Mutating a minibinder against a bacterial four-helix bundle protein

Target, a bacterial four-helix bundle protein (possibly a single domain of it): MTKSKVYDLEERSFQFSKNVAIFCRKIPKNSANFIYVKQLLRSSSSIGANYIEANEALSKKDFRMRVKIARKEAKETAYWLRLLIETNNDKINKKEADNLFGEAIELKKILSAMIVK

Starting binder: SKKEKKEAKELIEQIKEALEKKDAKELERLIKKLAKNPEFRRQIHLLFGPMSDEAIANTLNNIYSNGDLSASSFLYFLASIIRRLAD

Predicted starting complex, target first:
Amino acid sequence: MTKSKVYDLEERSFQFSKNVAIFCRKIPKNSANFIYVKQLLRSSSSIGANYIEANEALSKKDFRMRVKIARKEAKETAYWLRLLIETNNDKINKKEADNLFGEAIELKKILSAMIVK
Amino acid sequence: SKKEKKEAKELIEQIKEALEKKDAKELERLIKKLAKNPEFRRQIHLLFGPMSDEAIANTLNNIYSNGDLSASSFLYFLASIIRRLAD
Repeated sequence: MTKSKVYDLEERSFQFSKNVAIFCRKIPKNSANFIYVKQLLRSSSSIGANYIEANEALSKKDFRMRVKIARKEAKETAYWLRLLIETNNDKINKKEADNLFGEAIELKKILSAMIVK
Repeated sequence: SKKEKKEAKELIEQIKEALEKKDAKELERLIKKLAKNPEFRRQIHLLFGPMSDEAIANTLNNIYSNGDLSASSFLYFLASIIRRLAD
């Protein structure tokens, strides 16, 4: 068992991506949702992937670039979640979807704080 | 130093407690103390450039208060600064 780390943002973003994938398996299968789910899976998993790359940055400029990309992916993730929520109404678990939307916004805010200046 | 890094981590844990108790005066006190910690300052300077202790404290307060972060997310932000730059 690996050593536990307190407030591990890489782990938080990984868990978010996992929870999105689990949620996506429950989405009604139609042509619009197929596209939205595909985009959501890509963008949500990219948040953590880009943050991991940011932590390997060799310069301040490189770090900021990677964090900005991760933030962009978090904003895009929130967009796809909103589309699913507003076009599927009673056919999806709205509480679960709202929680994921809120987490995408929180991740965006944390990443924004790292590049505020 | 290892001592200063340990102190910074302990301050983050105390900030967690202040946030849970909604103790705004203690939170403000702890943020000012963290802003004076040499290891935390060094990591902030690597991230944002040179800043005074007061500027650091004001920035952290703004991130939490005006940035609309949850208490938990603020802790993730603080921890990521120390862990990220301690590599």

All structures and binding effects here are computed predictions, and however plausible, none has been measured.

1. Q: What happens with E to L at position 13 in the binder's first helix and R to L at position 84 in its fifth? A: The variant is predicted to bind about as well as the starting design, which remains the reference. E13 only grazes target V6 and Y7, while R84 rests against target F63. Neither leucine keeps a steady contact. New contacts from binder K16 to target Y7 and from binder S80 to target Y51 may offset the loss.

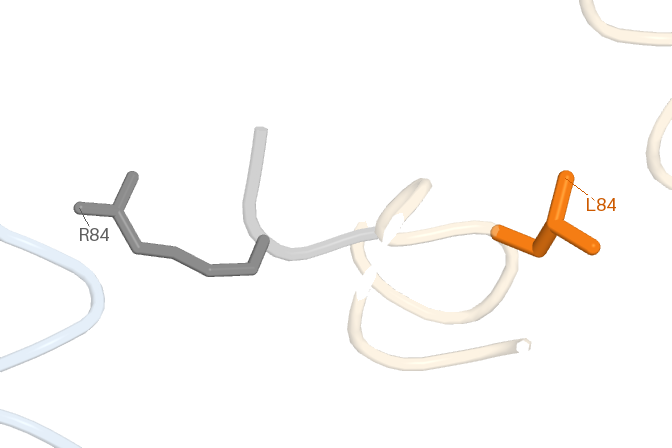
R to L at position 84, with the old binder overlaid on the new pose, old side chain gray, new orange, and no target residue (blue in other close-ups) near enough to draw. Only one of the repeated predictions is pictured each time, with dashes for its possible hydrogen bonds; some don't hold up in repeat predictions, and the text doesn't count them.

2. Q: How does L to R at position 75, in helix 5, fare? A: It is predicted to bind much worse. In the reference, L75 lies against the aromatic ring of target Y7, and with arginine the binder has no reliable placement. A long, charged side chain is probably a poor substitute at this hydrophobic contact.

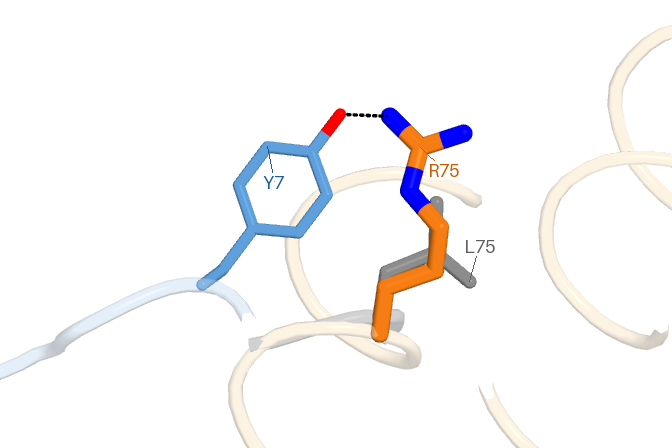
L to R at position 75, beside target Y7.

3. Q: What about G to D at loop position 67, together with F to L at position 77 in helix 5? A: This is a far poorer predicted binder. Position 67 just brushes target K109 either way. F77 covers target A113 and M114, but the smaller leucine keeps only A113. Losing the methionine contact is a plausible cause, though replacing a flexible loop glycine could also cost something.

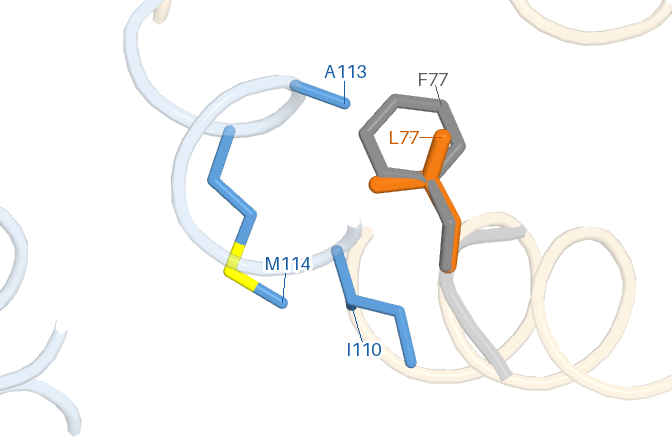
F to L at position 77, with target I110, A113 and M114.

4. Q: What does I to M at position 63, in helix 4, do? A: The variant is predicted to bind far more weakly. I63 sits against target A113, and the methionine version yields no trustworthy complex. Both side chains are hydrophobic, so shape may matter here: isoleucine is compact and branched, methionine longer and more flexible.

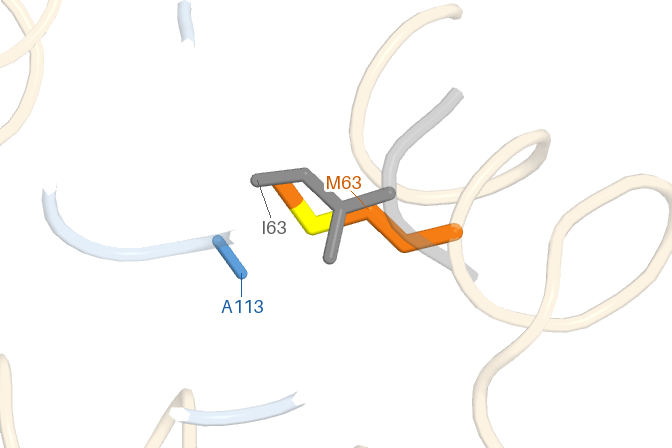
I to M at position 63, next to target A113.

5. Q: What comes of F to L at position 48 in helix 3, plus R to A at position 83 in helix 5? A: The pair is predicted to bind worse. F48 spans target M114, V116 and K117, whereas leucine retains only V116. Alanine gives up R83's salt bridge to target D8, along with its contact with the like-charged target K5. Binder I63 picks up V116, apparently too little compensation, and either mutation could be responsible.

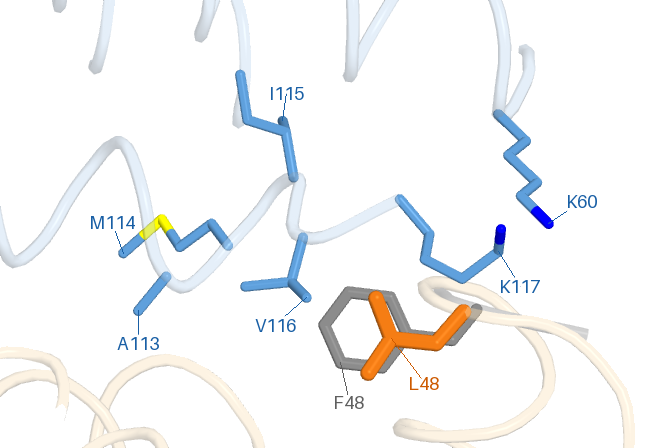
F to L at position 48, near target M114, V116 and K117.

6. Q: How does L to M at position 75 compare? A: It is a poorer predicted binder, though less so than the arginine variant. Methionine still meets target Y7, as does binder K16 now, but binder F48 loses target K117. Staying hydrophobic seems to soften the damage, while leucine's branched shape may fit better.

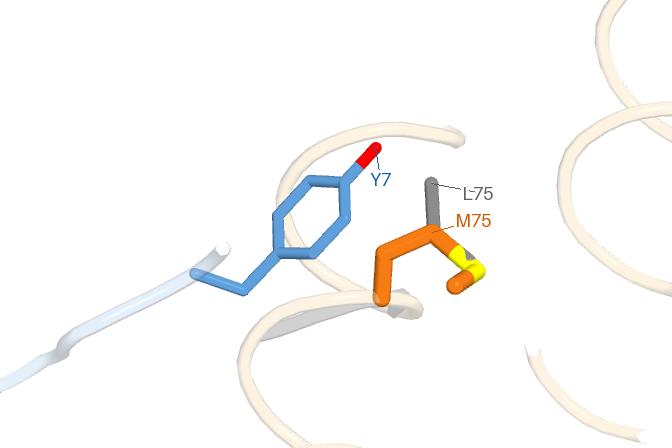
L to M at position 75, beside target Y7.

7. Q: What follows from two loop mutations, G to L at position 49 and S to G at position 70? A: The variant is predicted to bind much more weakly. Its position on the target is uncertain. In the reference, G49 hardly reaches target K60, while S70 hydrogen-bonds to target E106 through both backbone and side chain. Glycine removes that hydroxyl, and leucine may strain the other loop, but the effects cannot be separated.

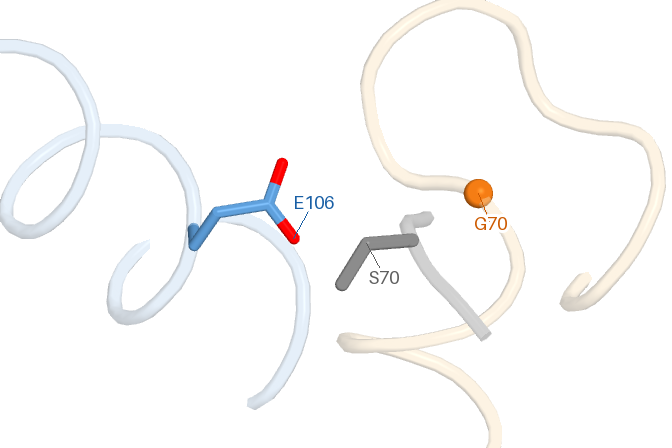
S to G at position 70, overlaid on the earlier design's pose, with target E106.

8. Q: What is the effect of R to N at position 83? A: It is predicted to bind better and becomes the reference. Arginine forms a salt bridge with target D8 but also sits close to the positive target K5. Neutral asparagine instead hydrogen-bonds to the backbone of target V6, and binder I12 gains contact with target Y7. Relieving repulsion while keeping a polar contact may outweigh the lost salt bridge.

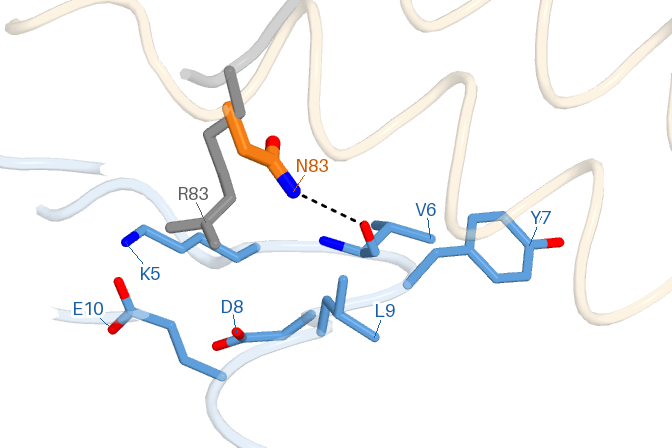
R to N at position 83, with target K5, V6, Y7 and D8.

9. Q: What about Y to V at position 76 in helix 5, with D to L at position 87, the binder's last residue? A: Predicted binding is about the same, so the reference stands. Valine keeps tyrosine's contacts with target D8, L9 and R12 but trades Y7 for I110. Binder I12, L75 and A79 also leave Y7. Possibly balancing this, binder K16, F48 and M51 gain target S4, I115 and K117, respectively. Position 87 goes from no steady contact to skimming target A57.

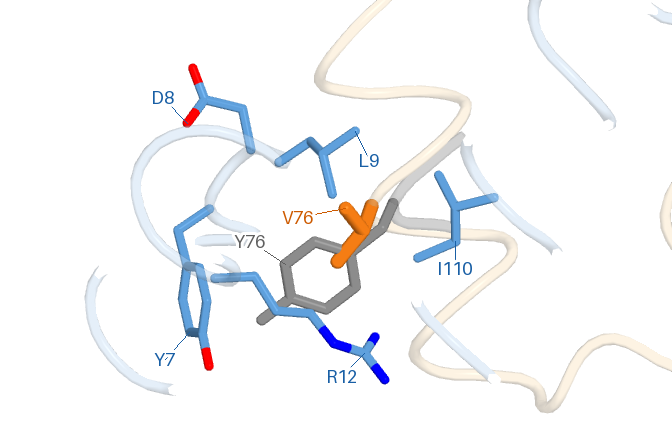
Y to V at position 76, among target Y7, D8, L9, R12 and I110.

10. Q: How does F to A at position 77 turn out? A: This variant is predicted to bind far worse. The ring that lies across target A113 and M114 shrinks to a methyl group, and no dependable binding arrangement emerges. Since this mutation comes alone, it supports the idea that the patch needs a large side chain.

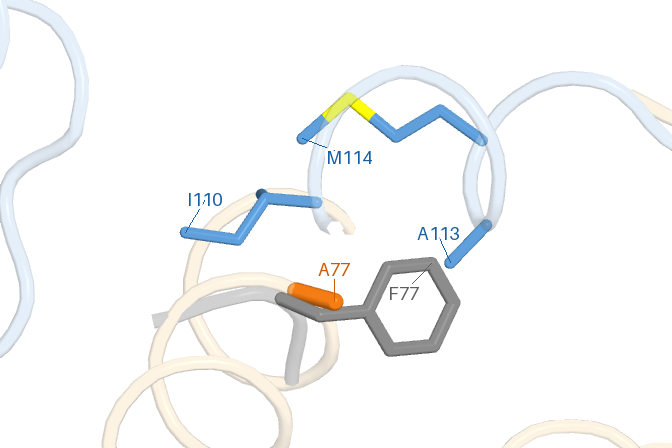
F to A at position 77, facing target I110, A113 and M114.

11. Q: What does A to P at position 79, in helix 5, bring? A: It makes a much poorer predicted binder. A79 tucks against target Y7, while the proline variant cannot be placed with confidence. Proline lacks the backbone hydrogen a helix relies on, so it probably distorts a segment that carries much of the interface.

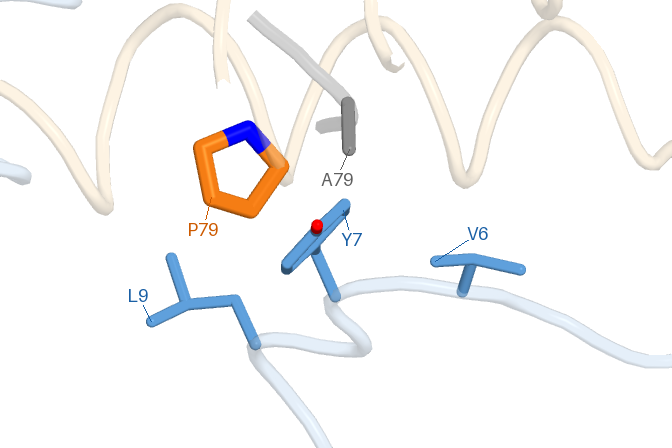
A to P at position 79, overlaid on the earlier design's pose, with target V6, Y7 and L9.

12. Q: What happens with Y to F at position 76 and A to F at position 79? A: The variant is predicted to bind about as tightly as the reference, which stays. F76 keeps target Y7, D8, L9 and R12, and F79 meets Y7 as alanine does. Binder F48 gains target I115, while binder I12 loses Y7. In this combination, the hydroxyl at 76 seems dispensable and a ring at 79 tolerable.

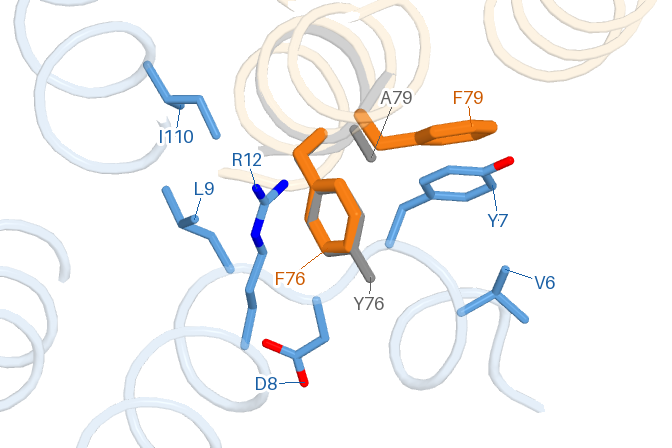
Y to F at position 76 and A to F at position 79, near target Y7, D8, L9 and R12.

13. Q: What results from L to I at position 47 in helix 3, combined with L to R at position 75? A: The combination is predicted to bind far more weakly. The reference leucines touch target F63 and Y7, respectively, but the variant's pose is unreliable. Arginine at 75 is very damaging alone, so this says little about isoleucine at 47.

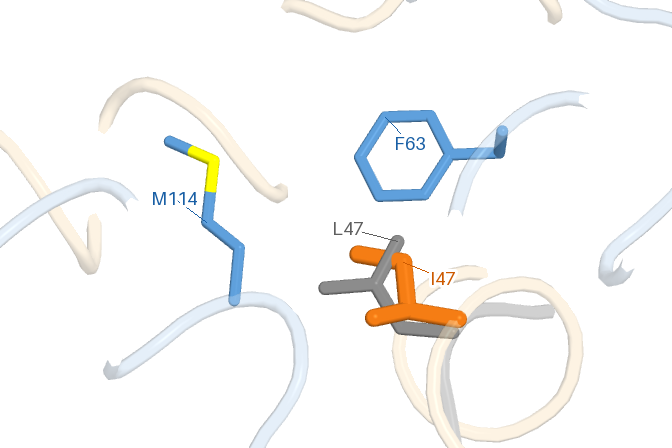
L to I at position 47, with target F63 and M114.

14. Q: How do F to Y at position 77 and S to A at position 80, both in helix 5, fare? A: The variant is a better predicted binder, and both mutations enter the reference. Tyrosine preserves the packing on target A113 and M114 and adds a hydrogen bond to the A113 backbone. Binder F48 also gains target I115. Position 80 only grazes target Y51 and M114 either way. The new hydrogen bond is an appealing explanation, but alanine may also help by stabilizing the helix.

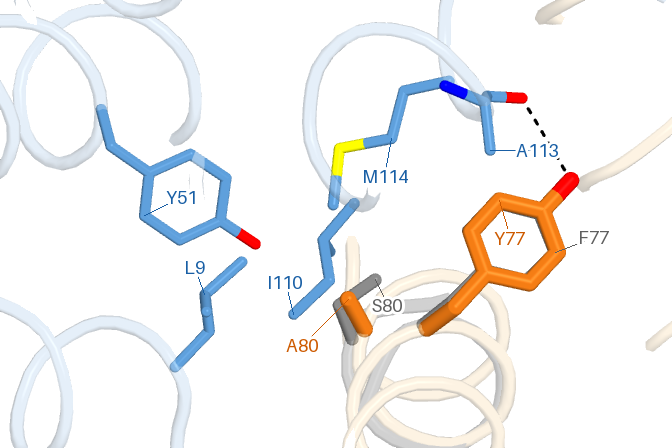
F to Y at position 77 and S to A at position 80, near target Y51, A113 and M114.

15. Q: What about Y to F at position 76, this time with R to A at position 84? A: It is predicted to bind much worse. There is no convincing pose in which to check whether position 76 still covers target Y7, D8, L9 and R12. Alanine likely forfeits R84's reach to target F63. Yet F76 and L84 are each tolerated in earlier combinations, so the contacts do not explain so large a drop.

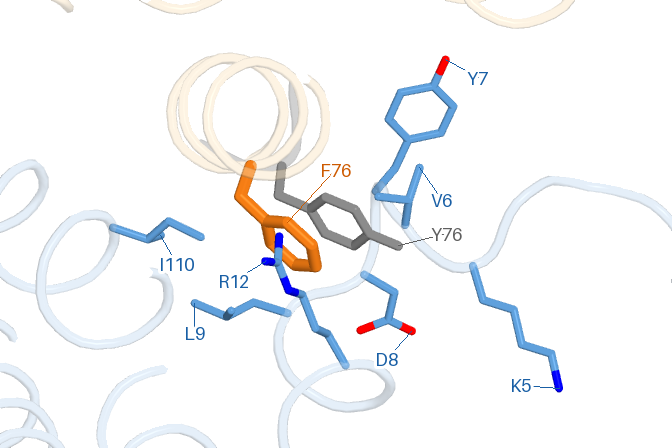
Y to F at position 76, with target Y7, D8, L9 and R12.

16. Q: What comes of L to W at position 46 in helix 3, plus D to Q at position 87? A: This variant is predicted to bind more tightly and takes over as the reference. Leucine scarcely reaches target K60, whereas tryptophan's broad ring system lies against target S59, K60 and F63. Neither residue at 87 holds a steady contact. The added packing is the likelier explanation, although removing a negative charge may contribute.

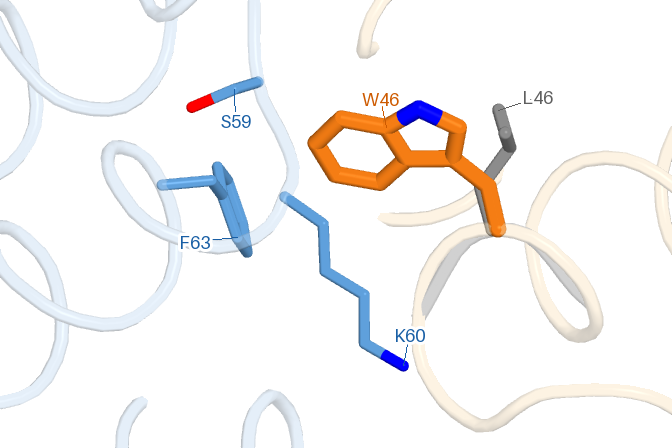
L to W at position 46, with target S59, K60 and F63.

17. Q: What does D to E at loop position 68 do? A: Predicted binding is essentially unchanged, and the reference is kept. Both residues hydrogen-bond to target K109 through their backbone, which probably explains why a longer side chain makes little difference.

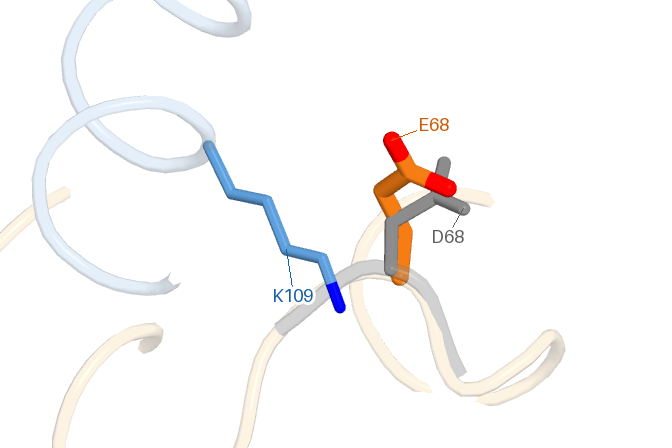
D to E at position 68, beside target K109.

18. Q: How do S to V at position 73 and Y to H at position 77, both in helix 5, perform? A: The result is a far poorer predicted binder. It lacks a credible pose. S73 hydrogen-bonds to target R12 and E106 and touches I110, and valine cannot supply those side-chain bonds. Histidine is smaller and more polar than tyrosine, so may cover target A113 and M114 less well. Either change could explain the drop.

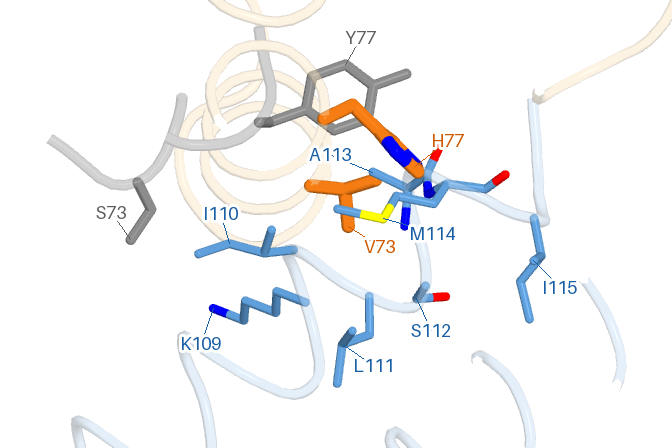
S to V at position 73 and Y to H at position 77, overlaid on the earlier design's pose, near target I110, A113 and M114.

19. Q: What is the effect of S to N at position 70? A: The variant is predicted to bind about equally well, leaving the reference in place. Asparagine maintains the backbone and side-chain hydrogen bonds to target E106 and adds some packing against it. Either small polar residue seems able to serve here.

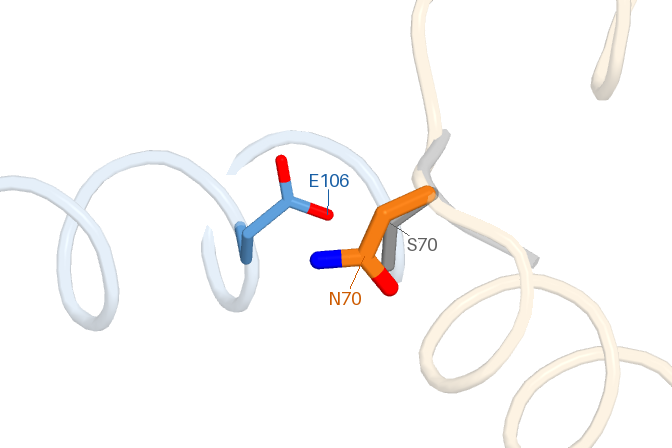
S to N at position 70, beside target E106.

The best design is variant 16, predicted to bind far better than the start. It carries L to W at position 46, F to Y at 77, S to A at 80, R to N at 83 and D to Q at 87, and its modelled interface is confident.

Final binder: SKKEKKEAKELIEQIKEALEKKDAKELERLIKKLAKNPEFRRQIHWLFGPMSDEAIANTLNNIYSNGDLSASSFLYYLAAIINRLAQ

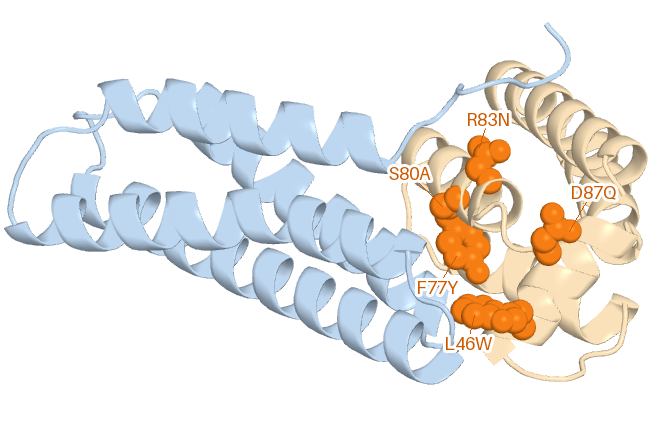
The final complex, target pale blue and binder pale orange, with side chains that differ from the start as orange spheres.

The predictions favor broad hydrophobic coverage of this target. Its stretch from A113 to K117 suits a large aromatic at binder position 77, with tyrosine also able to bond to the target backbone, alongside phenylalanine at 48 and isoleucine at 63. Around target F63, the best design uses tryptophan at 46, supported by binder L47 and R84. At target Y7, leucine is preferred at binder position 75, while neighboring 76 and 79 tolerate some changes in size.

The predictions also favor small hydrogen-bonding side chains facing target E106 and R12: serine or asparagine at binder position 70, and serine at 73, though its only replacement comes paired with another mutation. Position 68 accepts either acidic residue. At 83, neutral asparagine is preferred to arginine near target K5, although its hydrogen bond is not a steady feature of the final model.

The changes to avoid, by these predictions, are shrinking position 77, putting arginine at 75, swapping in methionine at 63 or 75, and placing proline at 79. Smaller side chains at 48, alanine at 84 and the loss of polar groups at 70 or 73 are also suspect, on the weaker evidence of paired mutations.